Nanobody substitutions against an archaeal PadR family regulator

The target is a DNA-binding PadR family transcriptional regulator from Archaea: MYDLTKFQRDILYVIAGQDEPHGLAIKDELEEYYENEIHHGRLYPNLDEVVDKGLVEKGKVDRRTNYYTITARGQRELEARREWEDQYVGELLSSTE

The starting nanobody, numbered sequentially along its chain: EVQLQESGGGLVQAGGSLRLSCAASGSTLSELDTGWYRQAPGKQREVVAVILASGSIHYVDSVKGRFTISRDNAKNTVYLQMNSLKPEDTAVYYCNVEDPDDPKISEWGKGTLVTVSS

All structures and outcomes here come from computation, so a better or worse design reflects a prediction rather than a measured affinity.

The first design puts L52Y into CDR2 of the starting nanobody, our initial reference, and computed binding goes down sharply. The leucine rests against the target's helical residues P45, N46 and E49. With tyrosine there is no reliable model of the complex, but a large ring may simply not fit that space.

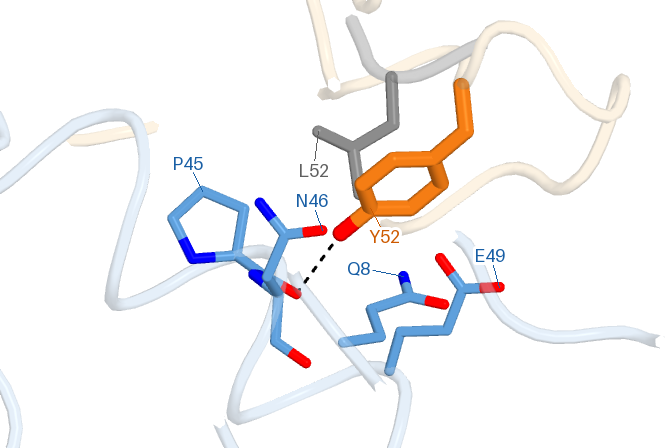
L52Y near target Q8, P45, N46 and E49, with the old side chain in gray, the new one in orange and target residues in blue. Here and below, any dashes link polar atoms that lie close in one sampled model; the description keeps to bonds found in a majority of the models.

P100K, in CDR3, is predicted to be deleterious. The proline sits against target T5 and makes a backbone-to-backbone hydrogen bond with target F7. The lysine version has no dependable pose. Proline restricts the backbone, so a flexible replacement could loosen the loop geometry behind that bond.

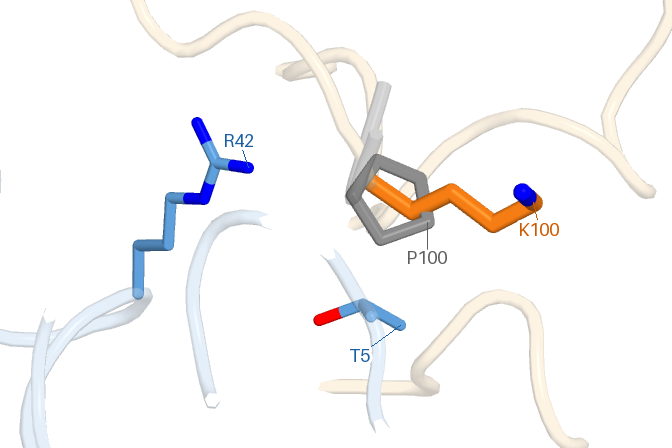
P100K with target T5 and R42.

With P100S the design ranks lower, and its placement on the target is uncertain. Since a small neutral residue and a long charged one both fall short, the likely problem is losing proline's rigidity or its fit against target T5.

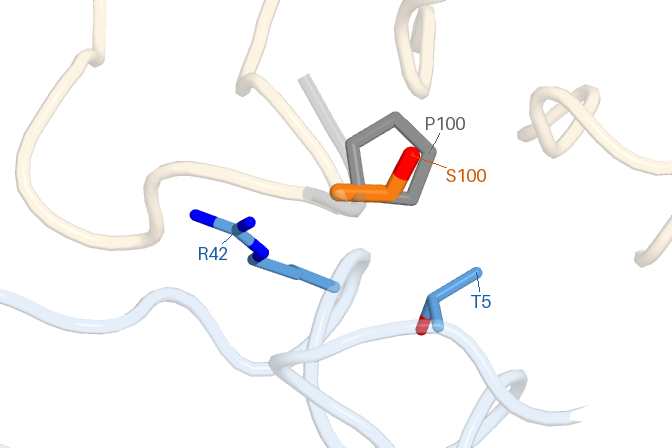
P100S beside target T5 and R42.

D33R, in CDR1, comes out far behind in the prediction. The aspartate only grazes target N46, and the arginine version cannot be placed with confidence. So light a contact does not explain the drop, though a long positive side chain near target R42 could bring crowding or repulsion.

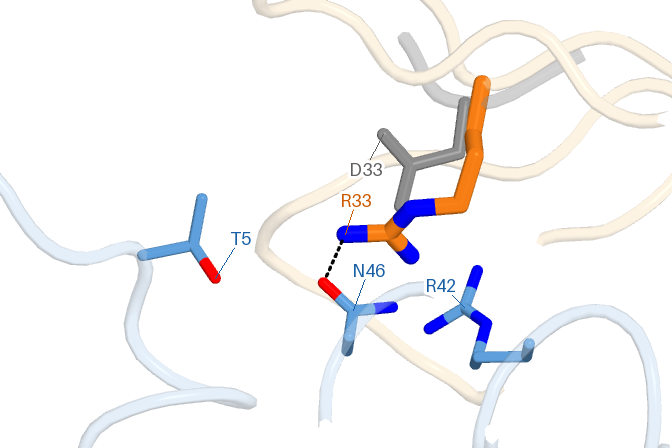
D33R with target T5, R42 and N46.

L52N sends computed binding down steeply, leaving no trustworthy pose. Asparagine is close to leucine in size but polar. Taken with the tyrosine result, this suggests that the patch at target P45, N46 and E49 prefers a nonpolar side chain of leucine's shape.

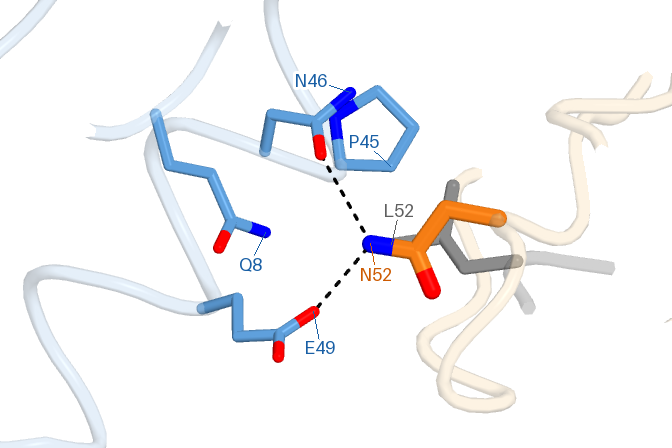
L52N among target Q8, P45, N46 and E49.

Combining L52I, P100W and D101E gives a design that ranks lower. It alters the leucine on the target helix, the proline at target T5 and F7, and a CDR3 aspartate that lies against target K6 and hydrogen bonds to its backbone. With no convincing complex and no single-substitution comparisons, the blame cannot be divided.

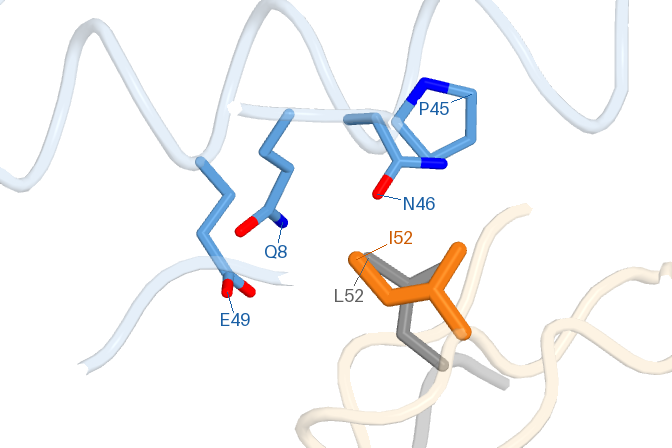
L52I with target Q8, P45, N46 and E49.

V50F, D101K and I105V together are predicted to be strongly deleterious. In the reference, binder V50 covers target G41 and P45, binder D101 meets target K6, and binder I105 just brushes target R42. The new pose is unresolved. Phenylalanine might crowd the helix, and lysine might repel target K6, but neither effect is isolated.

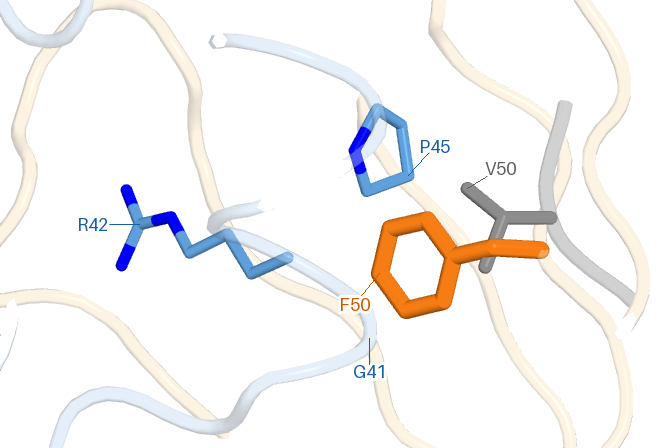
V50F facing target G41, R42 and P45.

D99N, in CDR3, is predicted to be neutral, so the reference stays. Both residues hydrogen bond to target R42 through their own backbone, which probably explains why removing the side chain's charge matters little.

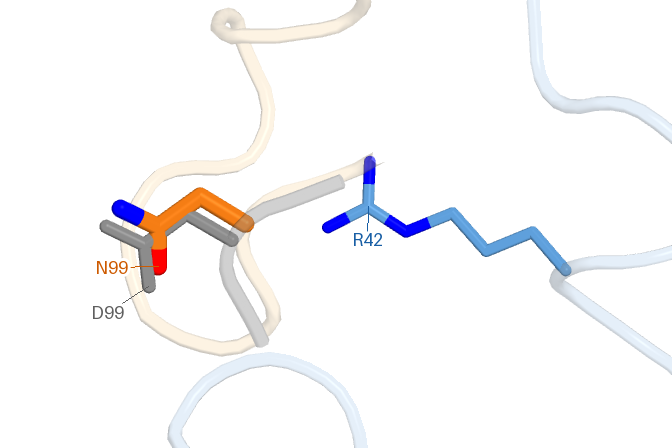
D99N next to target R42.

For K104D, also in CDR3, computed binding goes down. The lysine lies along target Y34 and uses its backbone to hydrogen bond with target N36, whereas aspartate hardly reaches either. A short, negative side chain seems a poor substitute for lysine's long hydrocarbon stem against an aromatic ring.

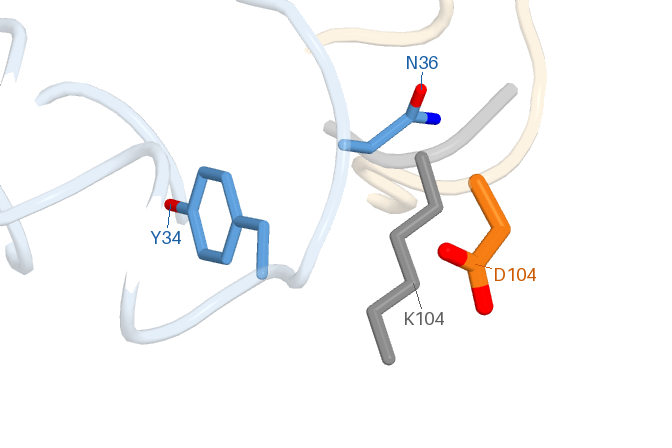
K104D with target Y34 and N36.

H58Y, in CDR2, comes out ahead in the prediction and becomes the reference. Histidine contacts target P45, while tyrosine reaches both P45 and the neighboring Y44. Aromatic rings stack well on proline, and the larger, less polar ring plausibly covers this part of the helix better.

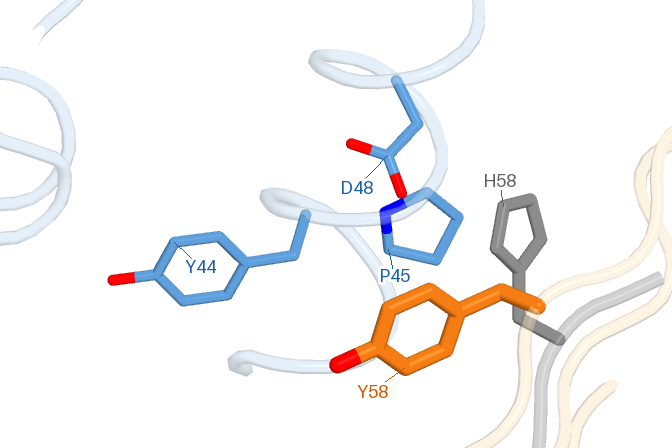
H58Y beside target Y44, P45 and D48.

Adding V50S to that reference makes it rank lower. Serine keeps the contact with target G41 and hydrogen bonds to its backbone, but loses target P45. Binder V47 and Y58 pick up target H40, with Y58 also hydrogen bonding to it while leaving target Y44. The new polar contacts apparently do not repay the loss of valine's nonpolar fit.

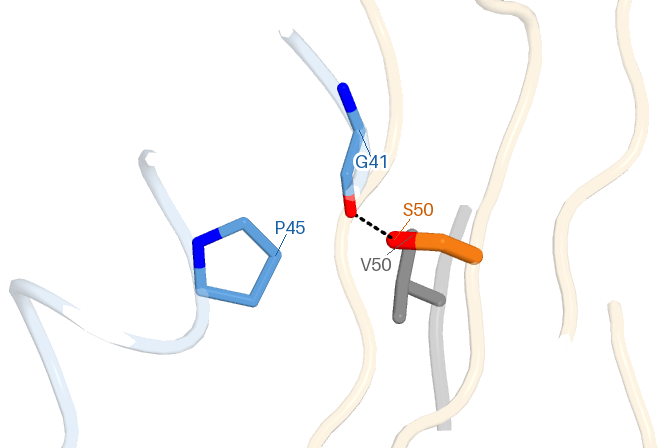
V50S with target G41 and P45.

Y58F leaves computed binding about level, and tyrosine is kept. Phenylalanine still sits on target P45 but no longer contacts target Y44. That suggests the six-membered ring on the proline matters more than the hydroxyl or the extra contact.

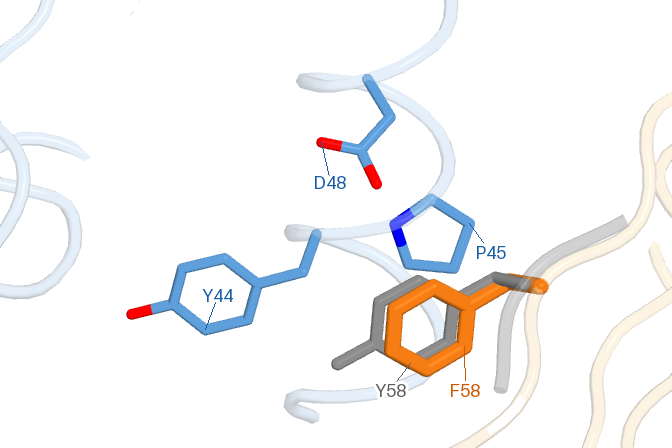
Y58F near target Y44, P45 and D48.

S56R, in CDR2, ranks about the same and is not adopted. Serine hydrogen bonds to target E49, whereas arginine lies across target D48 and E49 and forms a salt bridge with target D52. Meanwhile binder L52 loses target E49, and binder Y58 loses target Y44. Positive charge suits this acidic stretch, but the gains and losses may cancel.

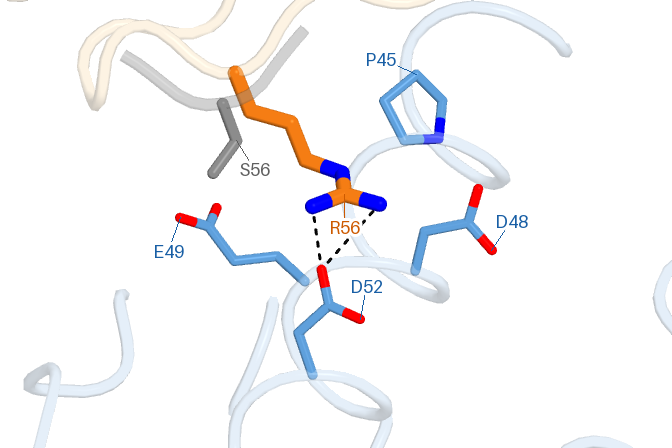
S56R with target P45, D48, E49 and D52.

E98D, in CDR3, is predicted to be beneficial and makes the new reference. Aspartate preserves glutamate's packing and salt bridge with target R42 and adds a hydrogen bond to target H39. Binder Y37, in the framework, also gains a hydrogen bond to H39, and the backbone of binder D102 gains one to R42, although binder Y58 loses target Y44. The shorter acid seems to let more of the nanobody engage H39 and R42.

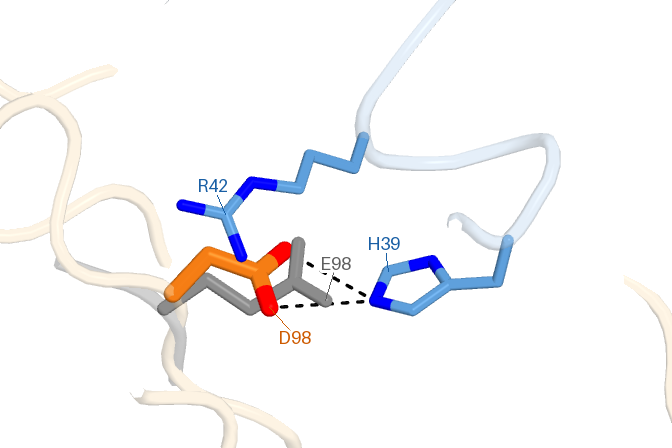
E98D with target H39 and R42.

With I57L, D101N and K104R together, computed binding goes up, and all three are carried forward. Binder position 57, in CDR2, has no consistent target contact before or after. Binder N101 retains the aspartate's packing on target K6 and its bond to that backbone. Binder K104 by now only skims target Y34 and N36, and arginine skims just N36. Binder Y58 regains target Y44, but these small shifts do not clearly explain the gain or single out a substitution.

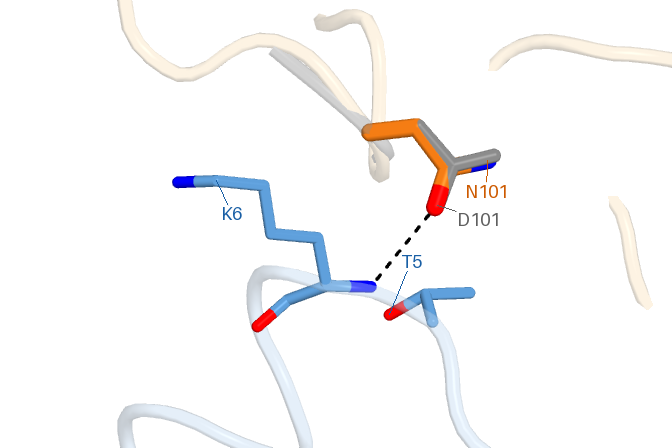
D101N near target T5 and K6.

The combination of T28P, I105Y and S106T neither gains nor loses in the prediction and is set aside. Binder position 28, in CDR1, stays off the target, and position 106 remains at the fringe of target H39. Binder Y105 makes a hydrogen bond from its backbone to target R42, which isoleucine scarcely touched. Binder P103 gains target F7, and binder Y37 and R104 bond to the backbone of target G41 and Y34, respectively. However, binder Y37, N96 and D98 all lose their hydrogen bonds to target H39, which may offset those additions.

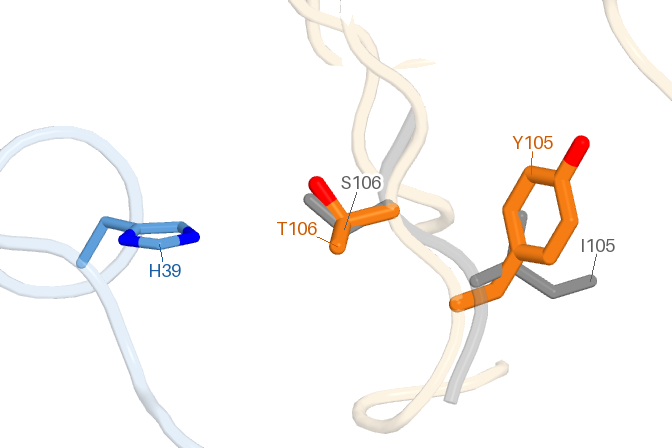
I105Y and S106T with target H39.

D33T, Y58L and D98S together rank far lower, with no reliable pose. In the reference, binder D33 hydrogen bonds to target N46, binder Y58 covers target Y44 and P45, and binder D98 engages target H39 and R42. Removing two acids and an aromatic ring plausibly weakens several anchors at once, though their separate costs are unknown.

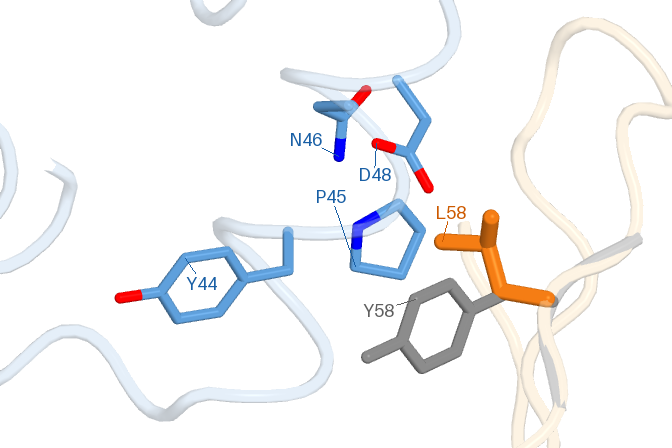
Y58L, laid onto the earlier design's pose, with target Y44, P45, N46 and D48.

S106T alone, in CDR3, makes no real difference to computed binding, so serine stays. Its faint contact with target H39 disappears, while binder Y37 gains a hydrogen bond to the backbone of target G41. This position looks peripheral.

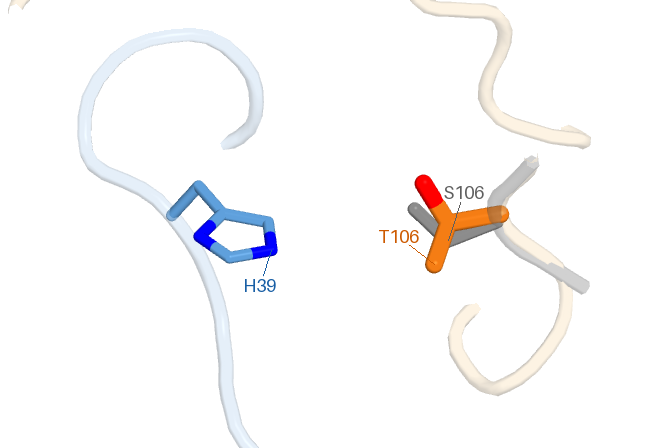
S106T near target H39.

I105Y alone is predicted to be neutral and is not kept. A glancing contact with target R42 becomes a hydrogen bond through the tyrosine's backbone. Binder Y37 bonds to the backbone of target G41, binder P103 meets target F7, and the backbone of binder R104 bonds to target N36. In exchange, binder D33 and N96 lose their bonds to target N46 and H39, respectively. The contacts appear to be redistributed without net benefit.

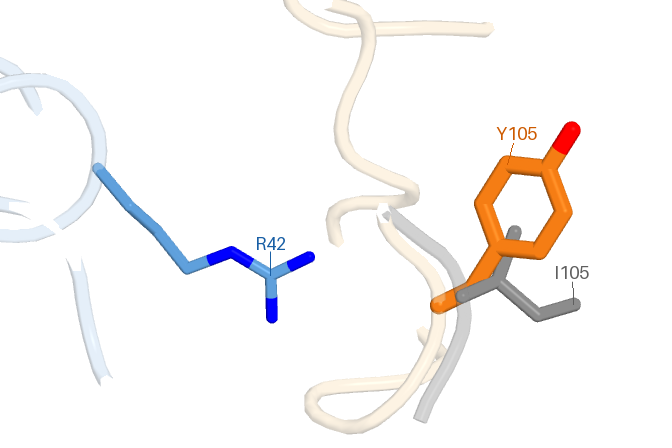
I105Y next to target R42.

The best design overall carries I57L, H58Y, E98D, D101N and K104R. It ranks far higher than the starting nanobody, and its predicted interface is moderately confident.

Its sequence is: EVQLQESGGGLVQAGGSLRLSCAASGSTLSELDTGWYRQAPGKQREVVAVILASGSLYYVDSVKGRFTISRDNAKNTVYLQMNSLKPEDTAVYYCNVDDPNDPRISEWGKGTLVTVSS

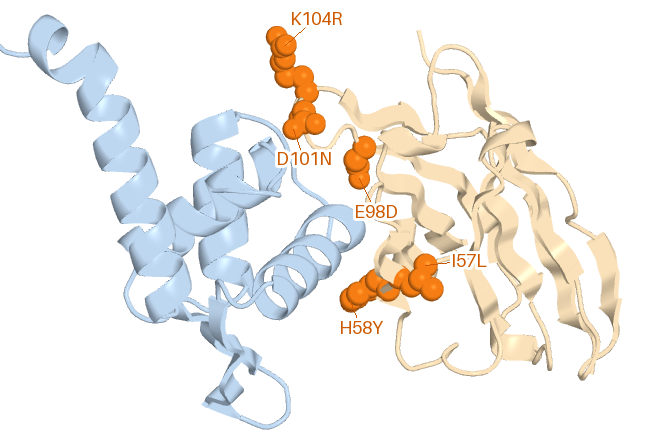
The whole final complex, with the target in pale blue, the binder in pale orange and side chains that differ from the start as orange spheres.

For this target, the predictions favor nonpolar cover over the helix around G41 and P45: valine at binder position 50, leucine at 52, and tyrosine or phenylalanine at 58. Binder S54 and S56 supply hydrogen bonds to target E49 alongside that patch. At target H39 and R42, the predictions favor a short acid at binder position 98, supported by binder Y37, N96 and W108 around the histidine and by CDR3 backbone bonds to the arginine. They also favor keeping binder P100 against target T5 and F7, with N101 beside target K6, and keeping binder D33, which bonds to target N46.

The substitutions to avoid, by the same predictions, are a large ring or a polar residue at binder position 52, serine at 50, loss of the proline at 100, arginine at 33 and aspartate at 104. Binder positions 56, 99, 105 and 106 tolerate the replacements tried, but an added salt bridge or hydrogen bond brings no predicted gain when it comes at the expense of other contacts.